# Side-chain replacements in a minibinder against a Deinococcus excisionase

The target was an excisionase from Deinococcus, possibly a single domain of the protein.

Target sequence: MTASFIATPQDQEQLQQMADGLAQVPTDAPVYLQLPGQADPLQVSPLLASVLRASVRELLDGHVISLVVADQDLSTIEAAKLLGMSRPFLVSRFLETGELPFHKVGSHRRIPLKAVLAFRDERAQRLAIADELTREAQEMGLYDL

The site was largely helical and mixed hydrophobic with charged side chains. Facing it was a 66-residue minibinder with two helices.

Starting binder: MNIKNMSPEEKELLESLITDAAYDISDAFRRVDDGEDDPEEGIKKISKLTFKLILLIKIYIKFVLN

Computed backbone of the complex, before any changes:
Amino acid sequence: MTASFIATPQDQEQLQQMADGLAQVPTDAPVYLQLPGQADPLQVSPLLASVLRASVRELLDGHVISLVVADQDLSTIEAAKLLGMSRPFLVSRFLETGELPFHKVGSHRRIPLKAVLAFRDERAQRLAIADELTREAQEMGLYDL
Amino acid sequence: MNIKNMSPEEKELLESLITDAAYDISDAFRRVDDGEDDPEEGIKKISKLTFKLILLIKIYIKFVLN
């Protein structure tokens, strides 16, 4: 399911008021939803709160935003582009080794979008570990050969 | 992790990070060669990856092999 949204001129004032209010609180502050007929507000999940904050900013900038359900799969070209690597490297290093799951449709490899995003996040965590180690090495003066 | 006293699992992780860096350097060259990355930006990326690889290898020599 895909839905696209763009702010109208009438939306701009309300969106600006929302952005102003959100700017007055820490970005990690909880967001609450008041529903008719419920006495207690519902806390919005941190994930959906981040979507809300990003959506308000993009709509105020005049951009069209789209909600895309991520149950689809990617070609090897699309996955490689998303991961910032060449297609031959993705195939030989990660697909043929079984480190990133895929299935075939005819002769074409298809990688679930969720798998690609999880893989991207795992690589980012590994890079953060490597960066911390190299930072510690520099503090120890190990950068001389 | 504690660089000065790594567990066997942490040593294996370090080895894999070294391998990752080496592969990333090779792929950065390929991306420039294929025209996907600008050569000047590719050289900067390769230089950063090479420095990271050298530091990870020095950690390995000092704290895993010694």

All structures and binding outcomes here were computed, not measured. Each trial modified the parent sequence, meaning the best design up to that point. Residues numbered 84 and above belong to the target, and all others to the binder.

## Trial 1: S16T and D27N

In helix 1, S16 hydrogen-bonded to target R126, while D27 hydrogen-bonded to the side chain and backbone of target S86 and lay against F89. With S16T and D27N in place, predicted binding was weaker than for the parent sequence.

T16 merely rested against R126, and N27 bonded to the G84 backbone instead. Losing the original hydrogen bonds probably hurt, though neither replacement was tested alone.

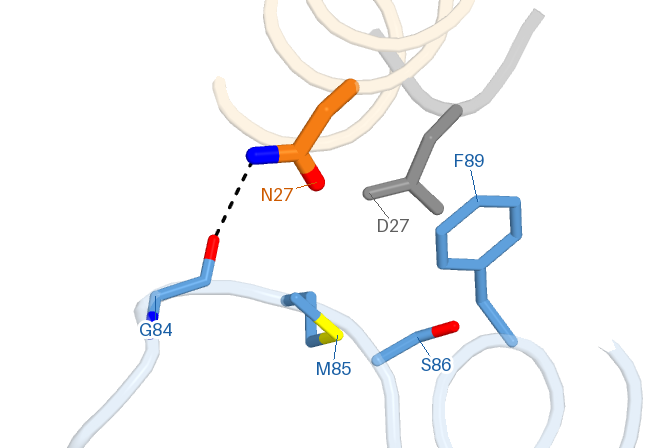
D27N near target G84, M85, S86 and F89, with the old side chain gray, the new one orange and target residues blue. Here and below, any dashes link polar atoms that lie close in one sampled model; the description keeps to bonds found in a majority of the models.

## Trial 2: D37Q

D37, in the loop between the helices, had no lasting contact with the target. With D37Q, predicted binding went up, and the replacement was carried forward.

Q37 made no lasting contact either. Elsewhere, binder R31 gained contact with target S86 and K58 lost contact with L142, which did not clearly explain the improvement.

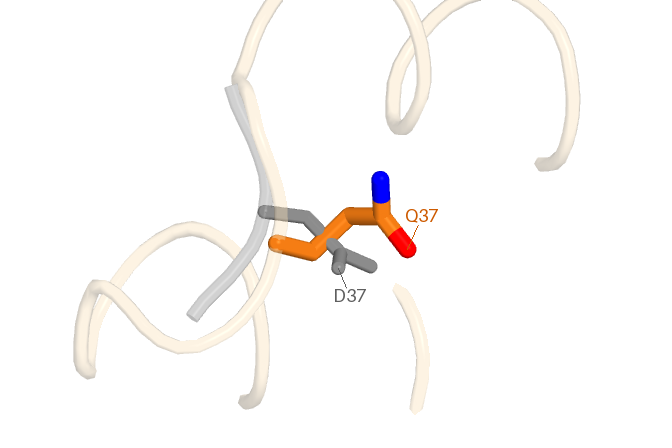
D37Q, with no target residue close enough to be drawn.

## Trial 3: M1K and L56S

The N-terminal M1 touched target L133, and L56 in helix 2 sat against L133 and T134. Together, M1K and L56S greatly destabilized the modelled complex.

No reliable binding arrangement emerged. Both replacements put polar groups beside a target leucine, plausibly stripping its hydrophobic cover, but their shares could not be separated.

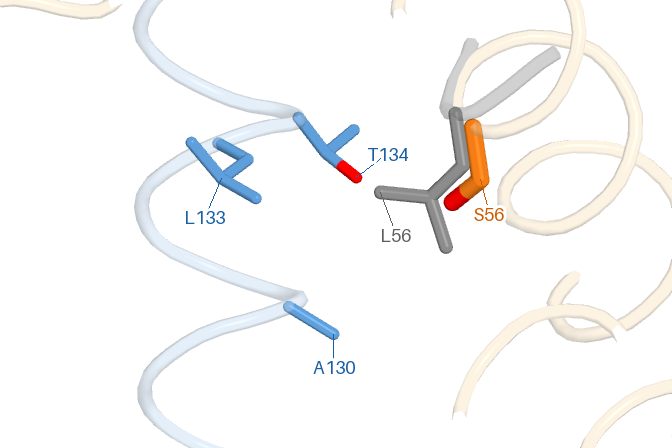
L56S with target A130, L133 and T134.

## Trial 4: L56Y

L56Y replaced only the leucine lying against target L133 and T134. The prediction pointed to a much worse binder.

The variant could not be placed confidently on the target. Tyrosine is larger than leucine and serine is smaller, so both results suggested a snug space suited to a medium aliphatic side chain.

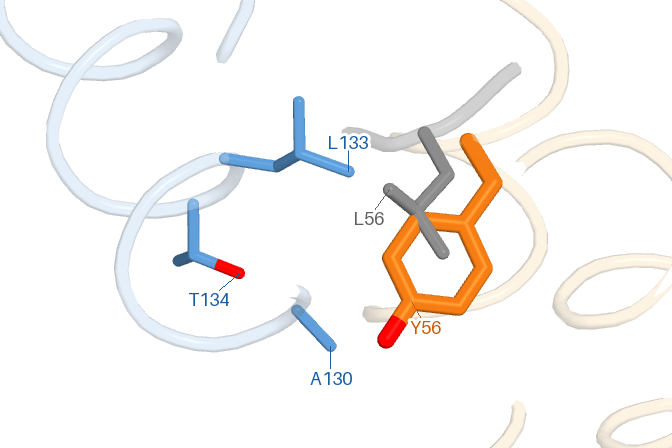
L56Y with target A130, L133 and T134.

## Trial 5: I3L

I3, in the N-terminal loop, contacted target E136. Set against the parent sequence, the I3L variant was predicted to be a roughly equivalent binder and was not kept.

L3 only grazed L133, E136 and M140. This peripheral position seemed indifferent to the branching of the side chain.

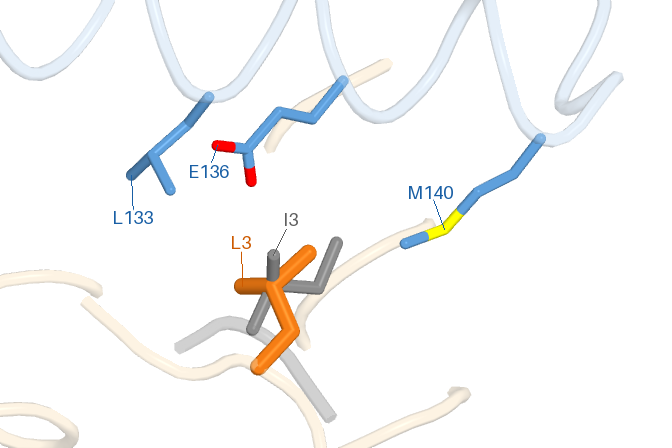
I3L with target L133, E136 and M140.

## Trial 6: L56Y and K58I

L56 contacted target L133 and T134, while nearby K58 hydrogen-bonded to the Y143 backbone and touched L145. With L56Y and K58I in place, computed binding was far weaker than for the parent sequence.

Again there was no dependable model of the complex. L56Y had done the same alone, so little could be learned about K58I beyond its offering no rescue.

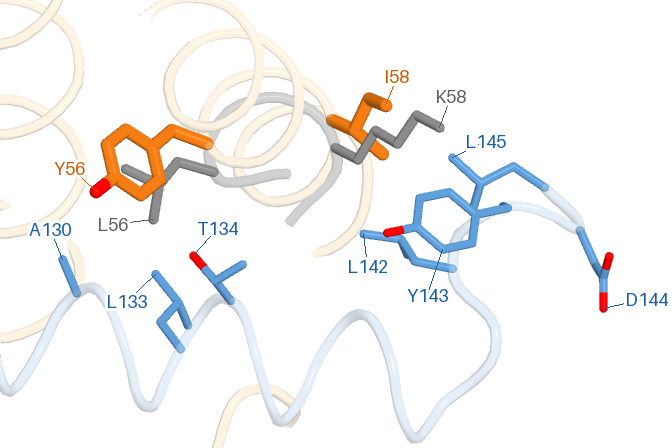
K58I and L56Y with target L133, T134 and the L142–L145 stretch.

## Trial 7: K52R and I59L

In helix 2, K52 formed a salt bridge with target D131 and touched T134, and I59 lay against L133 and A137. Predicted binding rose with K52R and I59L, and both entered the parent sequence.

R52 retained the salt bridge and leaned on A130, while L59 added L142 to its existing partners. Binder F51, I54 and K58 also gained contacts, although L56 lost T134. Broader hydrophobic packing may have helped, but neither replacement could be credited alone.

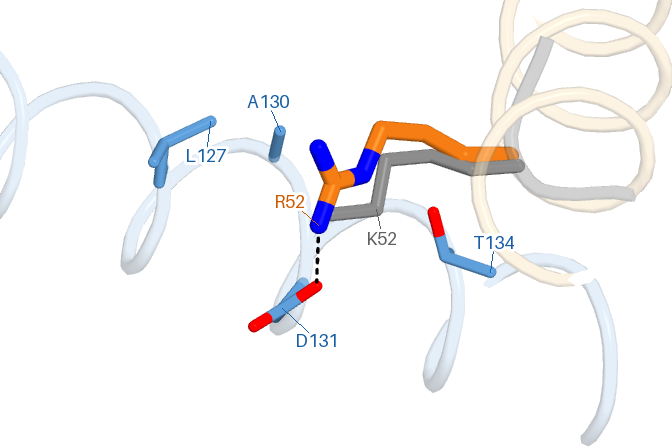
K52R with target L127, A130, D131 and T134.

## Trial 8: E41S and F51L

Both positions lay in helix 2, where E41 made no stable target contact and F51 covered T134, Q138 and Y143. E41S and F51L left the predicted stability of the complex about unchanged and were not retained.

S41 stayed out of the interface, and L51 just brushed Q138. The aromatic ring appeared dispensable, at least in this pairing.

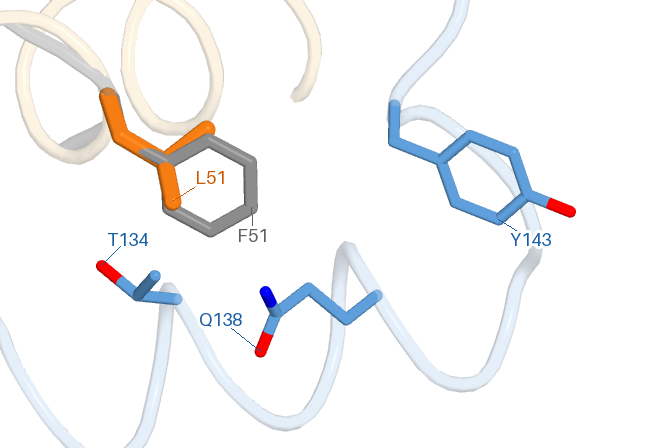
F51L with target T134, Q138 and Y143.

## Trial 9: R31M and D38P

R31 in helix 1 hydrogen-bonded to the target's G84 backbone and touched M85 and S86, whereas loop residue D38 had no persistent contact. R31M with D38P was probably a neutral change according to the prediction, and the parent sequence stood.

M31 lay along the same three residues without the hydrogen bond, and P38 remained uninvolved. Methionine's packing, or a new bond from binder K45 to the G84 backbone, may have compensated.

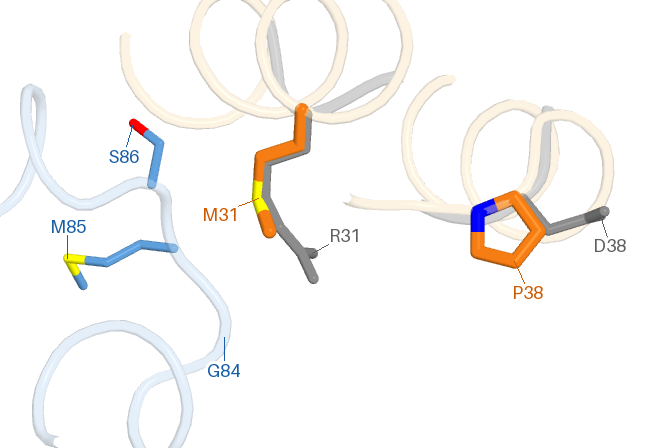
R31M and D38P with target G84, M85 and S86.

## Trial 10: L59V and F63M

Late in helix 2, L59 contacted target L133, A137 and L142, and F63 rested on M140. The variant with L59V and F63M was a weaker predicted binder than the parent sequence.

V59 hardly reached its three partners, M63 made no consistent contact, and binder L55 lost A137. The smaller side chains probably left this hydrophobic surface underfilled, though either could have dominated.

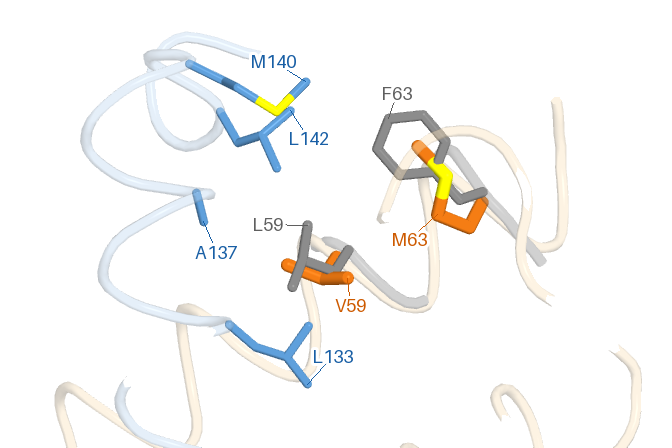
L59V and F63M with target L133, A137, M140 and L142.

## Trial 11: K45R

K45 in helix 2 made only glancing contact with target G84. With K45R in place, predicted binding was about the same as for the parent sequence, which was retained.

R45 found no regular partner. Exchanging one positive side chain for another at the rim apparently mattered little.

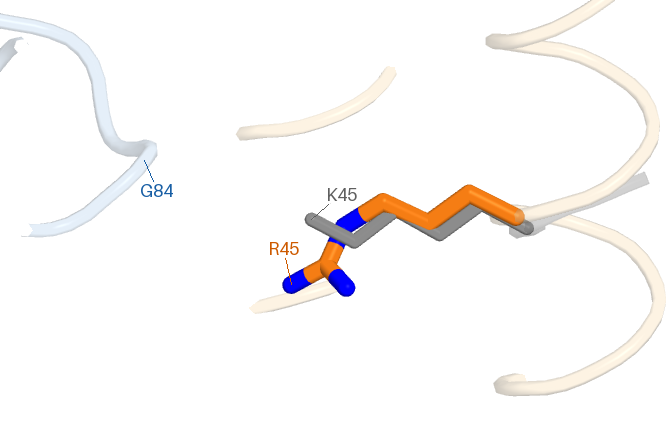
K45R with target G84.

## Trial 12: R30W and L55M

R30 in helix 1 hydrogen-bonded to target S86, and L55 in helix 2 nestled among T134, A137, Q138, L142 and Y143. Computed binding went down with R30W and L55M.

W30 lay against P88 instead of bonding to S86, and M55 kept only T134 and A137. Binder K58 also lost its bond to the D144 backbone. Either the missing hydrogen bonds or the reduced packing could have been responsible.

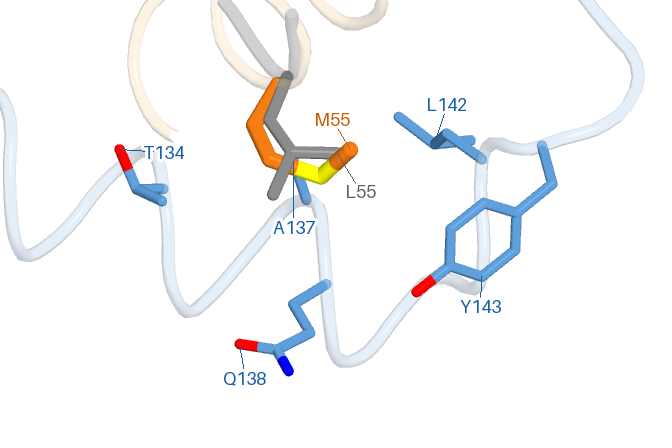
L55M with target T134, A137, Q138, L142 and Y143.

## Trial 13: L14Y and E36D

L14 in helix 1 lightly touched target L133, as loop residue E36 did S86. L14Y and E36D strongly destabilized the predicted complex.

Y14 settled against L133 and D36 had no sustained contact, while binder M1, L13 and F51 lost their contacts with L133, I129 and T134, respectively. The bulky tyrosine may have displaced its neighbors, but an effect of E36D could not be excluded.

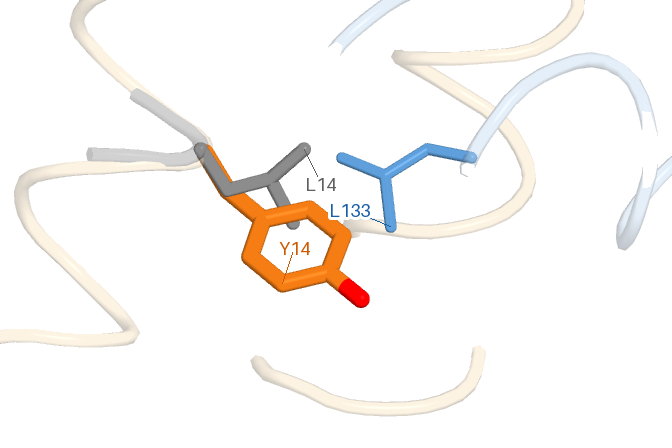
L14Y with target L133.

## Trial 14: Y23D

Y23 in helix 1 lay across target F89 and R93. Y23D was predicted to be an essentially neutral change and was not carried forward.

D23 still touched F89 and formed a salt bridge with R93. The charge pairing plausibly offset the loss of aromatic surface.

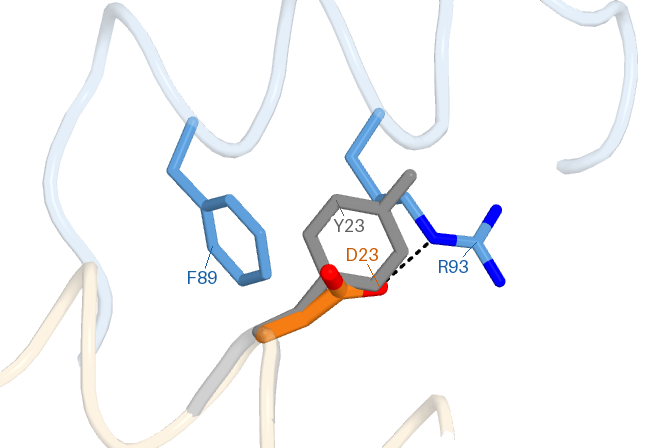
Y23D with target F89 and R93.

## Trial 15: R31M and K58N

R31 bonded to the target's G84 backbone and touched M85 and S86, while K58 touched L142 and bonded to the backbones of L142 and D144. The variant with R31M and K58N was predicted to bind more strongly and became the parent sequence.

M31 again lay along G84–S86. N58 kept the L142 backbone bond and contacted both L142 and L145, so a compact amide may suit the target's C-terminal tail. R31M had looked neutral alongside D38P, which hinted at K58N as the source of the gain without isolating it.

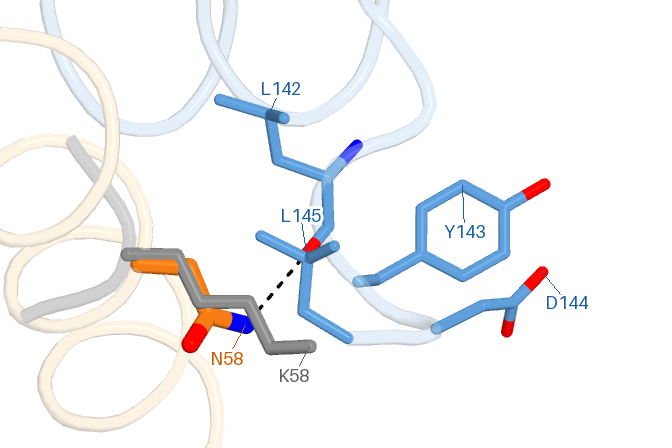
K58N with target L142, Y143, D144 and L145.

## Trial 16: N58Q and F63L

N58 bonded to the target's L142 backbone and touched L142 and L145, and F63 contacted M140. With N58Q and F63L in place, modelled binding was weaker than for the parent sequence.

The longer Q58 bonded to the D144 backbone instead and lost L145. L63 did not hold M140, and binder L59 lost A137. As in trial 10, removing the ring at 63 coincided with a decline, but again a second replacement shared in the result.

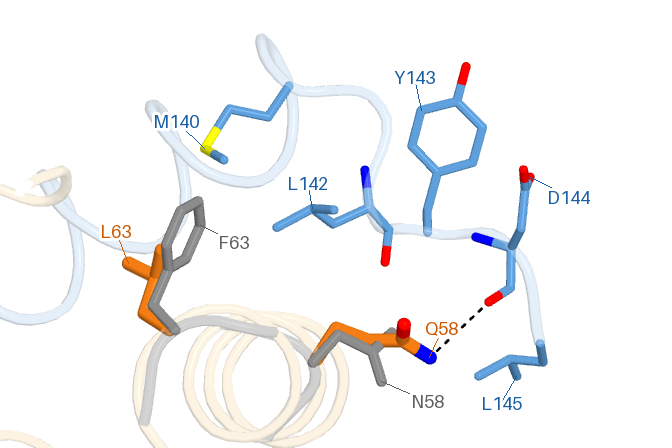
N58Q and F63L with target M140, L142, D144 and L145.

## The resulting design

The best design came from trial 15 and carried R31M, D37Q, K52R, K58N and I59L. It was predicted to bind far better than the starting binder, with a confidently modelled interface.

Final binder: MNIKNMSPEEKELLESLITDAAYDISDAFRMVDDGEQDPEEGIKKISKLTFRLILLINLYIKFVLN

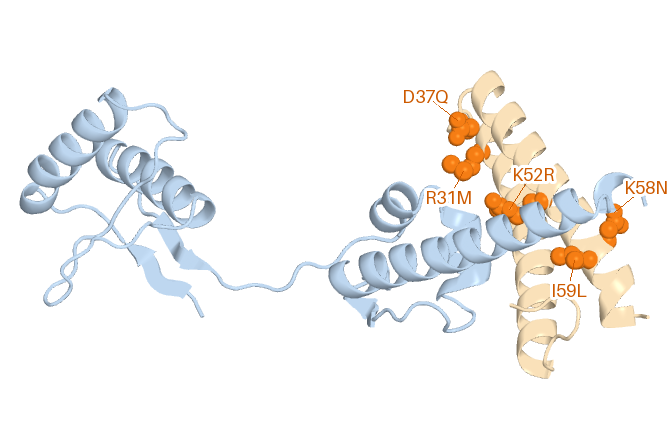
The whole final complex, with the target pale blue, the binder pale orange and side chains that differ from the start as orange spheres.

## What the target wanted from a binder

The predictions favored aliphatic side chains on helix 2 against the target surface from L133 to Y143. The clearest case was leucine at binder position 56, supported by leucines at 55 and 59 and by phenylalanine at 63 against target M140. The best design also paired R52 with target D131 and N58 with the L142 backbone.

On helix 1, the favored arrangement was largely polar, with S16 bonding to target R126 and with D27 and R30 bonding to S86. Binder D20 and D24, never varied, paired with target R93, R123 and R126. Positions 3, 23, 31, 41, 45 and 51 tolerated the alternatives tried, and glutamine was preferred at 37 for reasons the contacts did not reveal.

Above all, the predictions argued against tyrosine at 56. On the less direct evidence of paired replacements, they also discouraged polar residues at 1 and 56, extra bulk at 14, methionine at 55, smaller side chains at 59 and 63, and giving up the hydrogen bonds to target S86 and R126.